# Design review: a minibinder for an oily patch ringed by charge on a plasmid partitioning protein

The target is a bacterial plasmid partitioning protein, one of a family that helps plasmids pass to daughter cells. The chosen site poses a mixed chemical problem. Its middle is oily, lined with isoleucine, valine and methionine, while its rim carries acidic residues in some places and basic ones in others. A binder has to satisfy both kinds of surface at once.

The structures and the effects on binding described here all come from computation; they are plausible model estimates, and nothing was measured.

Target sequence: MIILLGNQKGGCGKSTIACNLAGMLVNKGRDVMLVESDEQITTSLWVGDRKLEHPDYPKINSVQKYGDVDDALVDLDKRYEYVIVDAAGRDSKELRSALIVCHALVMPFRPSGPDLTTLPHMESMIKMAKRVNPDMKVFAFVNSAPTNTQDKDSESAREAISSYSIIKLLKTTVHDRRIYRDAMSEGLAVTEMTDKSSSAMAAKNEMESLLLEILNETI

Starting binder, a 66-residue minibinder: MGPFEFFLKYKKEFLALYEAGDRGKTRELLSQFSKDQGEVLLAWARTVLTDDENNPIVQAAKEHVA

A model of the two together, with the target as the first chain:
């Protein structure tokens, strides 16, 4: 299964989500390949830190792929149960070619307006890719949401995303929490962190919910 | 044969013709396909290969599906 983390906007949290999904799946005993297609190499650095700092944790295989990635992704899908792709945060050949072959596109959106301005162009790219890849599942979710009780930006984001019939808005909201940054710094998923605080447990629960929604709607 | 299976089967041959700029052989290849199948290759070319609607290979595919 090829799971593509993609959007035309950088800083929407794609690498954090990709690394967490990879970590969760390997801890469930699944064969995972993590594909870095972003020139910032955030995912590759995370795997490097994991190998160095946590050699006793489940190994996560990773490769860097650039340009037209469709053949590489199809070949990896024959060898791994899950291929998780962290695409560049722009309209790129990597993003466009991954859309042709992926089973699921997952688009994180921060609740603030700049990410949402990508929706019309993303819709156009998705519609064209679906002529080749009609069975592609297309998901979006609100990411880095504030943890306070007055989250009007997240509700406005949900309304905007919901107006696009080709996009399934997931029920899970991922919130802005320190543990996501701490886990990324350690080469870990949040589910591998030992922190037992209420915020840490909420992060673990929302990531488990996100993975479950993606798999139930795709499988 | 669905669109994705069709794409996987013929992408290498179409890509080779696209890279060569061989409009004549592209028309020959497309002539054995339905309009719907031609639309798959056209959609792929527009998505991944080029934004240039005046590209000779894109134009040959557009003629086929017209």
């Amino acid at each position: 299964m090829i799971i593509l983390l993609g959007n035309q906007k950088g800083g929407c949290g794609k690498s954090t989500i990709a690394c967490n999904l990879a970590g969760m799946l390997v801890n469930k005993g699944r064969d995972v390949m993590l594909v870095e297609s972003d020139e910032q190499i955030t995912t590759s650095l995370w795997v490097g830190d994991r190998k160095l700092e946590h050699p006793d944790y489940p190994k996560i295989n990773s490769v860097q792929k650039y340009g037209d990635v469709d053949d590489a992704l199809v070949d990896l899908d024959k060898r791994y149960e899950y291929v998780i792709v962290d695409a560049a945060g722009r309209d790129s050949k990597e993003l466009r070619s991954a859309l042709i072959v992926c089973h699921a596109l997952v688009m994180p959106f921060r609740p603030s307006g700049p990410d949402l301005t990508t929706l019309p162009h993303m819709e156009s790219m998705i519609k064209m890719a679906k002529r080749v890849n009609p069975d592609m599942k297309v998901f979006a979710f609100v990411n880095s949401a504030p943890t306070n009780t007055q989250d009007k930006d997240s509700e406005s984001a949900r309304e905007a995303i919901s107006s696009y019939s080709i996009i399934k808005l997931l029920k899970t909201t991922v919130h802005d929490r320190r543990i996501y940054r701490d886990a990324m710094s350690e080469g870990l998923a949040v589910t591998e962190m030992t922190d037992k605080s209420s915020s840490a447990m909420a992060a673990k629960n929302e990531m488990e919910s996100l993975l479950l929604e993606i798999l139930n709607e795709t499988i | 044969m669905g669109p994705f299976e069709f794409f996987l089967k013929y992408k290498k041959e179409f890509l080779a013709l696209y890279e060569a700029g061989d409009r004549g052989k592209t028309r020959e290849l497309l002539s054995q396909f339905s309009k719907d199948q031609g639309e798959v290759l056209l959609a792929w070319a527009r998505t991944v290969l080029t934004d240039d609607e005046n590209n000779p290979i894109v134009q040959a595919a557009k003629e086929h599906v017209a």

In the starting model, two binder helices made the contacts. On helix 1, P3 rested against target P134, F4 against V101 and F7 against I100 and V132, while K11 formed salt bridges with D70 and D71. The backbone of F4 also hydrogen-bonded with the backbone of V132. On helix 3, E39 paired with target R131, V40 covered V132, A43 sat against M128 and R131, W44 lay on I100, and R46 touched M128. T47 hydrogen-bonded to R96 through its backbone and met I100, and V48 lay against R96, S97 and I100. This design was the first incumbent.

## Trial 1: F4H + W44R

This trial joined two edits. F4, on helix 1, covered target V101 and shared a backbone hydrogen bond with V132; W44, on helix 3, covered I100. With F4H + W44R in place, binding was predicted to fall sharply, so the incumbent stayed. Neither new side chain settled into a reliable position. Both edits put something more polar beside oily target residues, a likely cause, though the pair cannot show which mattered more.

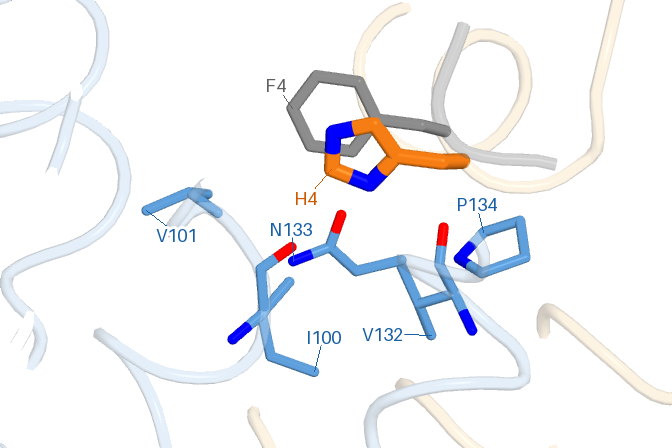
F4H laid onto the earlier design's pose, near target I100, V101, V132, N133 and P134; the old side chain is gray, the new one orange and the target's residues blue. The close-ups each come from a single predicted structure, whose polar contacts are dashed; the text follows the consensus of the predictions, so the two can differ.

## Trial 2: F4W

Here F4 was edited alone, exchanging one aromatic for a larger one against target V101. It was F4W that was being evaluated, and the resulting binder was predicted to be a much looser binder of the target than the incumbent, which was kept. The model could not place the tryptophan with confidence. Since the edit kept the oily, aromatic character, its extra bulk is the likelier problem.

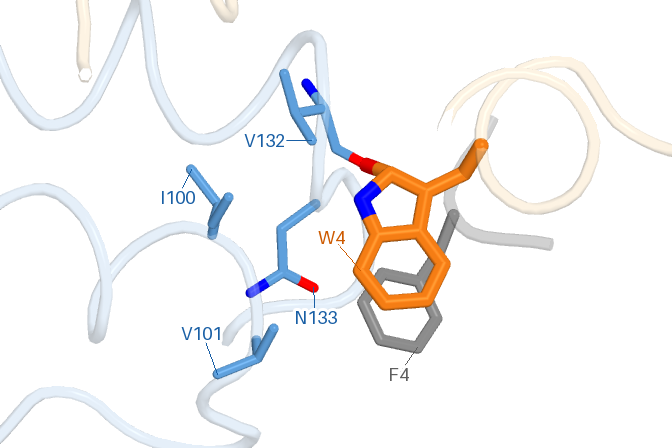
F4W beside target I100, V101, V132 and N133.

## Trial 3: A43M

A43, a small residue on helix 3, sat against target M128 and R131. The edit put a longer, oily side chain there. Following A43M, the complex with the target was predicted to be far less stable, and the incumbent was retained. No dependable position emerged for the methionine. It is oily enough to suit M128, so its size is the more probable fault.

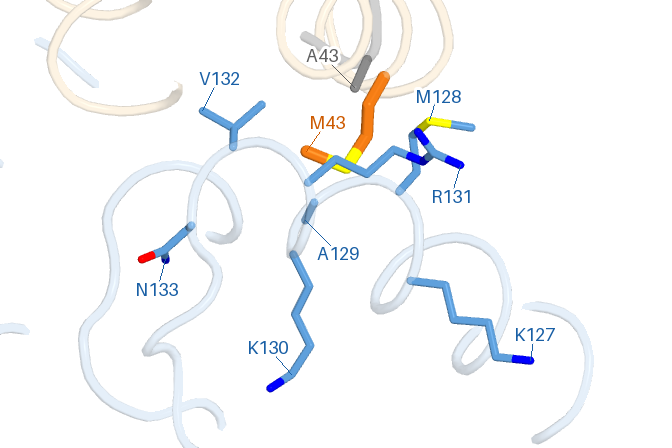
A43M laid onto the earlier design's pose, with target residues K127 through N133 drawn.

## Trial 4: F4I

This edit gave position 4 a smaller, non-aromatic side chain in place of the phenylalanine that touched target V101. In simulations of the complex with the target, the F4I variant was predicted to bind about as favorably as the incumbent, which therefore stayed unchanged. I4 moved its contact to target N133. Nearby, binder P3 gained V132, F7 gained D70 and L8 gained V74. Those gains may have offset the lost contact with V101.

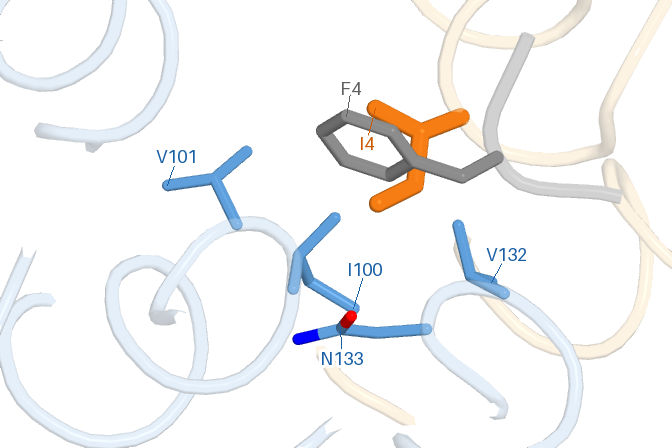
F4I beside target I100, V101, V132 and N133.

## Trial 5: A43E

Position 43, against target M128 and R131, was edited again, this time to a longer, acidic residue. With A43E in place, binding was predicted to drop heavily, and the edit was not carried forward. The model settled on no clear position for the glutamate. Its charge is opposite to that of R131, so, as with methionine, size may have been the obstacle.

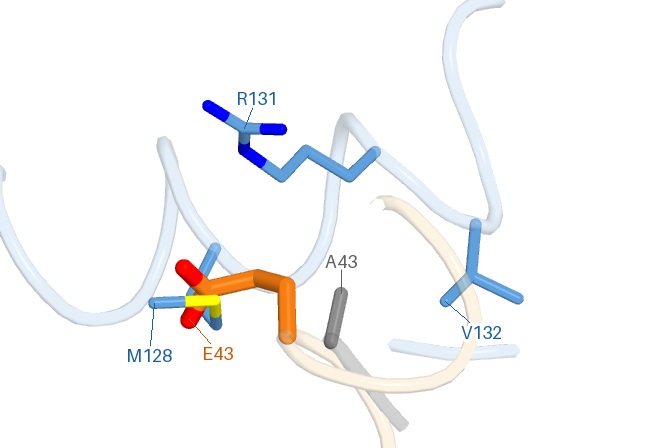
A43E laid onto the earlier design's pose, near target M128, R131 and V132.

## Trial 6: R46M + A60L

R46, on helix 3, lay against target M128. A60, on helix 4, had no lasting contact with the target. It was R46M + A60L that was being evaluated, and the resulting binder was predicted to be a much tighter binder of the target than the incumbent. Both edits were carried forward. M46 made only light contact with R96 and M128, and L60 still had no steady partner on the target. Removing a positive charge from near R96 may have helped, but the two edits were never separated.

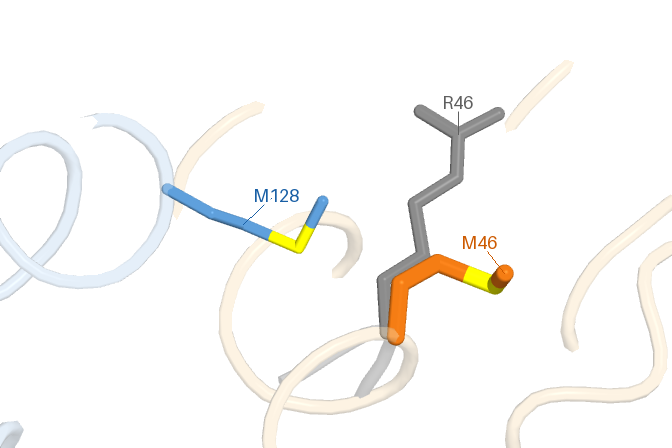
R46M beside target M128.

## Trial 7: V40M

V40, on helix 3, covered target V132. The edit kept the position oily but made the side chain longer. Following V40M, the complex with the target was predicted to be much less stable, so the incumbent held. The methionine had no well-defined position. With oiliness preserved, the change in size and shape is the likeliest reason.

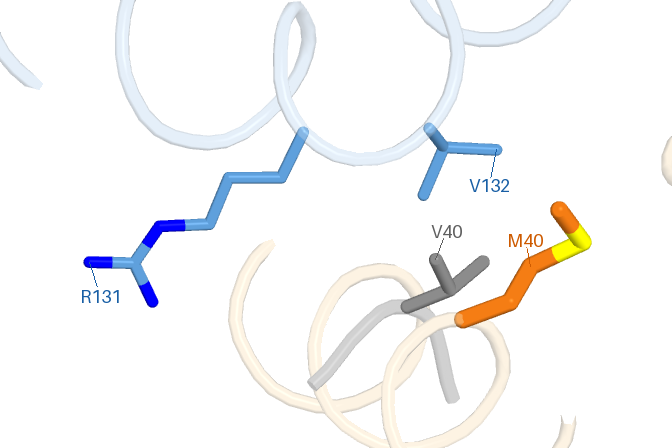
V40M beside target R131 and V132.

## Trial 8: F4I

The edit from trial 4 returned, now on an incumbent carrying M46 and L60. F4 still covered target V101 and kept its backbone hydrogen bond with V132. In simulations of the complex with the target, the F4I variant was predicted to bind far less favorably than the incumbent, and it was dropped. I4 again turned to N133, and F7 again gained D70. This time P3 and L8 showed no new contacts to make up for losing V101, though that may not fully explain why the same edit fared so differently.

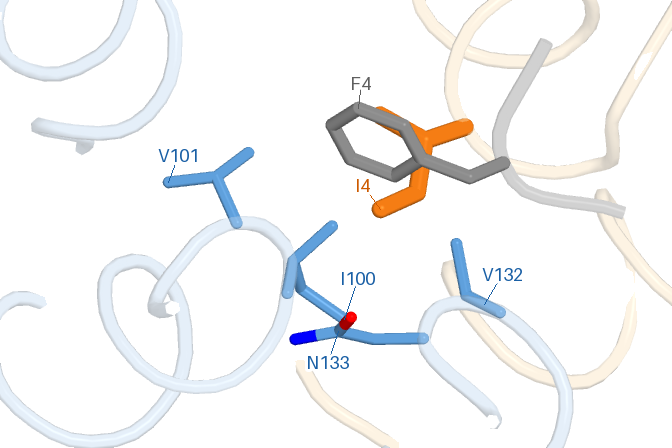
F4I in the later background, beside target I100, V101, V132 and N133.

## Trial 9: F7M + A43N

F7, on helix 1, covered target I100 and V132, while A43 now touched R131. One edit replaced an aromatic with a flexible chain; the other made a small residue larger and polar. With F7M + A43N in place, binding was predicted to fall steeply, and neither edit was kept. Neither new side chain had a trustworthy position. Loss of the ring at 7 and added size at 43 are both plausible causes, and this trial cannot divide the blame.

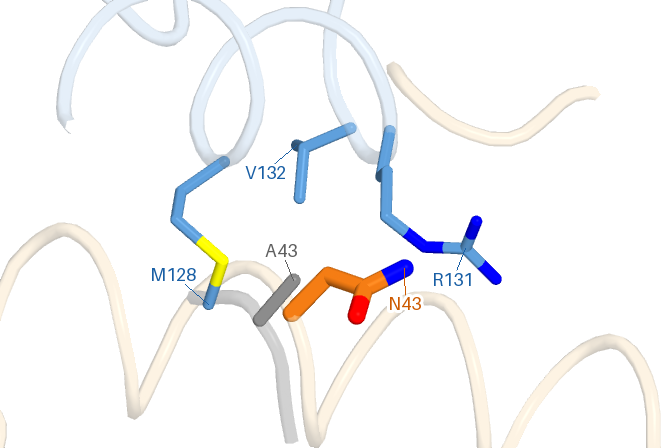
A43N beside target M128, R131 and V132.

## Trial 10: V48L

V48, on helix 3, touched target K93, R96, S97 and I100. Leucine is oily too, but larger. It was V48L that was being evaluated, and the resulting binder was predicted to be a far looser binder of the target than the incumbent, which remained in place. L48 shifted to D68 and S97, and binder W44 lost its contact with I100. An oily side chain had left an oily partner for an acidic one, which probably explains some of the loss.

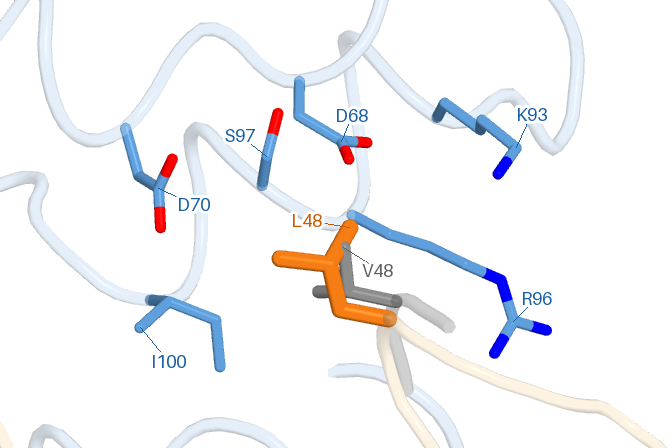
V48L beside target D68, D70, K93, R96, S97 and I100.

## Trial 11: W44Y

W44 lay on target I100. The edit kept an aromatic side chain but made it smaller and added a hydroxyl group. Following W44Y, the complex with the target was predicted to be more stable, a plain gain, and Y44 joined the incumbent. The tyrosine only grazed D70 and V132. Its polar hydroxyl may suit the neighborhood of an acidic residue, though such light contacts leave the reason uncertain.

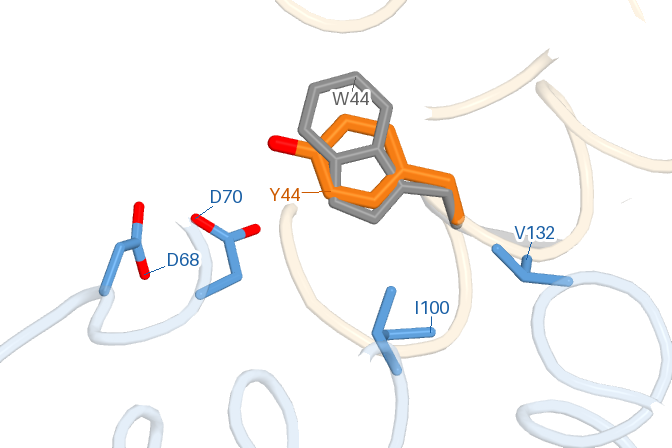
W44Y beside target D68, D70, I100 and V132.

## Trial 12: L8Y + V48T

L8, on helix 1, touched target V74, and V48 touched S97 and I100. In simulations of the complex with the target, the L8Y + V48T variant was predicted to bind less favorably than the incumbent, so both edits were set aside. Y8 still met V74, and T48 still met S97 and I100. The contacts therefore do not account for the loss. Threonine's added polarity against I100 is one possibility, but the bulkier residue at 8 is equally open to suspicion.

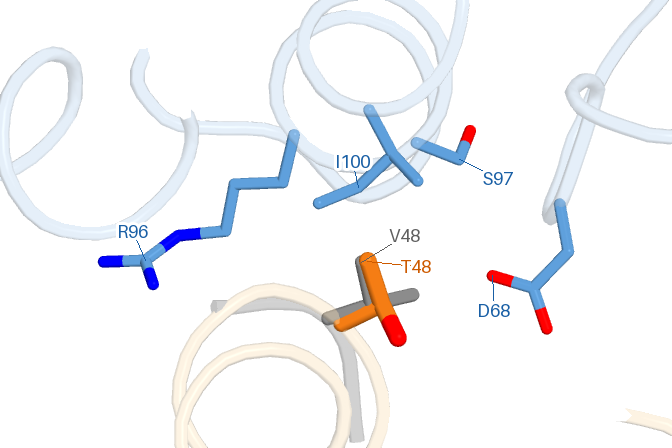
V48T beside target D68, R96, S97 and I100.

## Trial 13: L8S + V48L

The same two positions were edited again, with a small polar residue replacing the leucine on target V74, and leucine replacing the valine on S97 and I100. With L8S + V48L in place, binding was predicted to decline greatly, and the incumbent stood. S8 kept no steady contact with the target, while L48 touched D68, R96 and S97 but not I100. Lost oily contact at both positions fits the result, without showing how much each contributed.

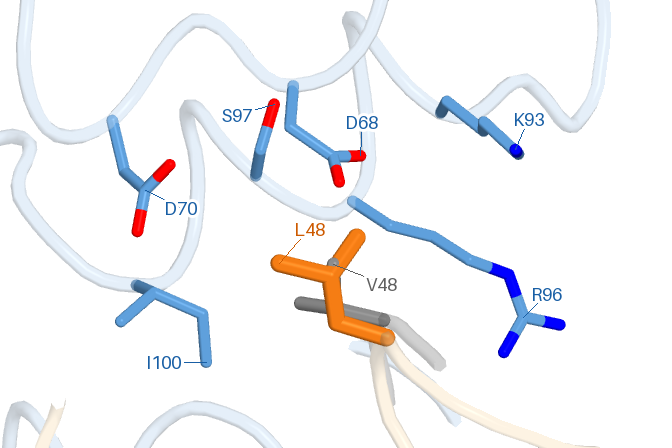
V48L, from the paired edit, beside target D68, D70, K93, R96, S97 and I100.

## Trial 14: K12E

K12, on helix 1, only grazed target D71. The edit reversed its charge. It was K12E that was being evaluated, and the resulting binder was predicted to be about as tight a binder of the target as the incumbent, so no change was adopted. E12 placed a negative charge near the negative D71, normally an unfavorable pairing. The original contact was slight, which may be why so little changed.

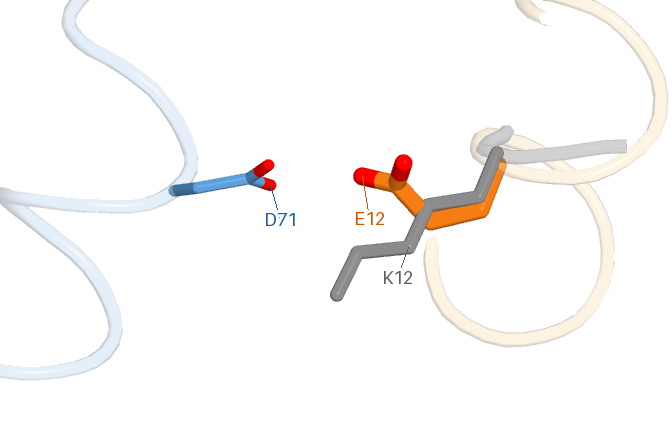
K12E beside target D71.

## Trial 15: V48K

V48, still touching target S97 and I100, was exchanged for a long, positively charged residue. Following V48K, the complex with the target was predicted to be far less stable, and the valine was kept. K48 formed a salt bridge with D70 and touched D68 and S97, but no longer met I100. The new charge pairing apparently did not repay the lost oily contact.

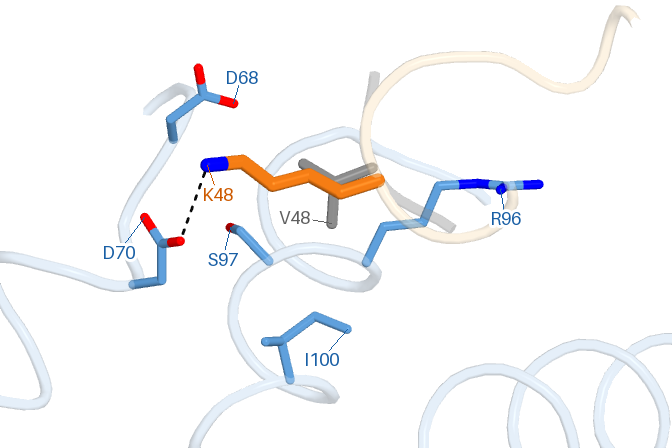
V48K beside target D68, D70, R96, S97 and I100.

## Trial 16: K11R + T47R

K11, on helix 1, held salt bridges with target D70 and D71. T47, on helix 3, hydrogen-bonded to R96 through its backbone and met I100. In simulations of the complex with the target, the K11R + T47R variant was predicted to bind much less favorably than the incumbent, and neither edit was adopted. Neither arginine found a reliable position. R47 brought bulk and positive charge to a position beside R96, a plausible source of trouble, but the effect of K11R was not isolated.

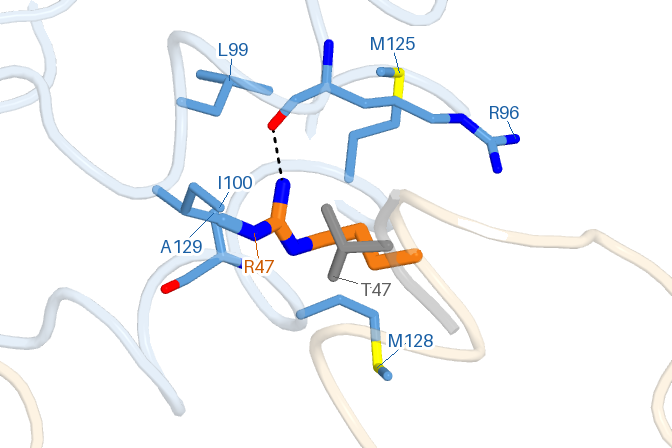
T47R beside target R96, L99, I100, M125, M128 and A129.

## Trial 17: Y44L

Y44, which grazed target D70 and V132, was replaced by an oily residue without a ring. With Y44L in place, binding was predicted to fall by a large margin, and the tyrosine stayed. The leucine had no settled position. It lacked both the ring and the hydroxyl, and losing either could have hurt.

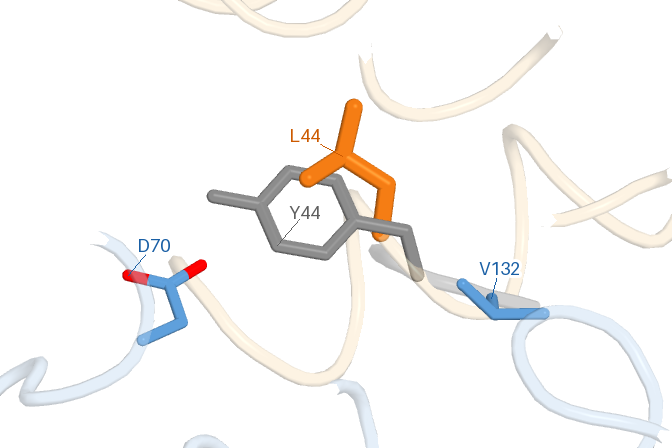
Y44L beside target D70 and V132.

## The design after the last trial

The best design overall was the incumbent left by trial 11, which carried R46M, A60L and W44Y. It was predicted to bind far more favorably than the starting design.

Best binder: MGPFEFFLKYKKEFLALYEAGDRGKTRELLSQFSKDQGEVLLAYAMTVLTDDENNPIVQLAKEHVA

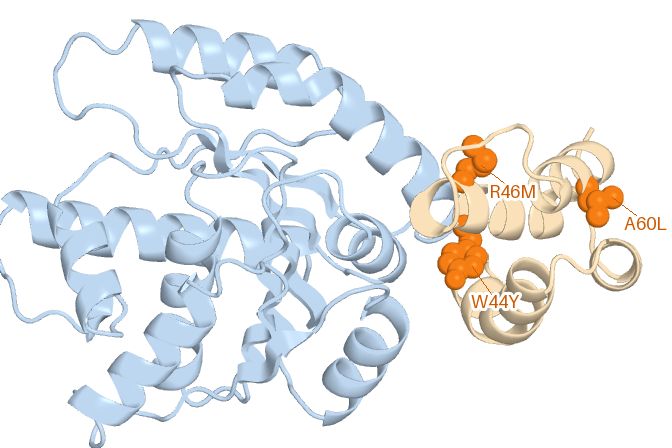
The whole complex, with the target in pale blue, the binder in pale orange and the side chains that differ from the start as orange spheres.

## What this target wants from a binder

The predictions favor an oily core of carefully sized side chains. On helix 1, that means phenylalanine at 4 against target V101: tryptophan did badly, and isoleucine held level in one background but failed in the later one. F7 covers I100 and V132, and L8 covers V74; both look worth keeping, although their edits were tried only in pairs. K11 suits the acidic pair D70 and D71, while position 12 appears tolerant even of a reversed charge.

On helix 3, the predictions favor valine at 40 against V132 and valine at 48 against S97 and I100. Leucine and lysine at 48 both lost I100, so a salt bridge there looks like a poor trade. Position 43 favors alanine; larger residues fared badly whether oily or acidic, and asparagine did so alongside another edit. Position 44 favors tyrosine over tryptophan or leucine. Methionine at 46 is promising near M128, though its benefit is tied to A60L. T47 looks best left alone, with the case against arginine resting on a paired edit.

By the same predictions, the things to avoid are extra bulk at positions 4, 40 and 43 and any side chain at 48 that gives up I100. Added positive charge beside R96 also looks risky, though that lesson is less certain.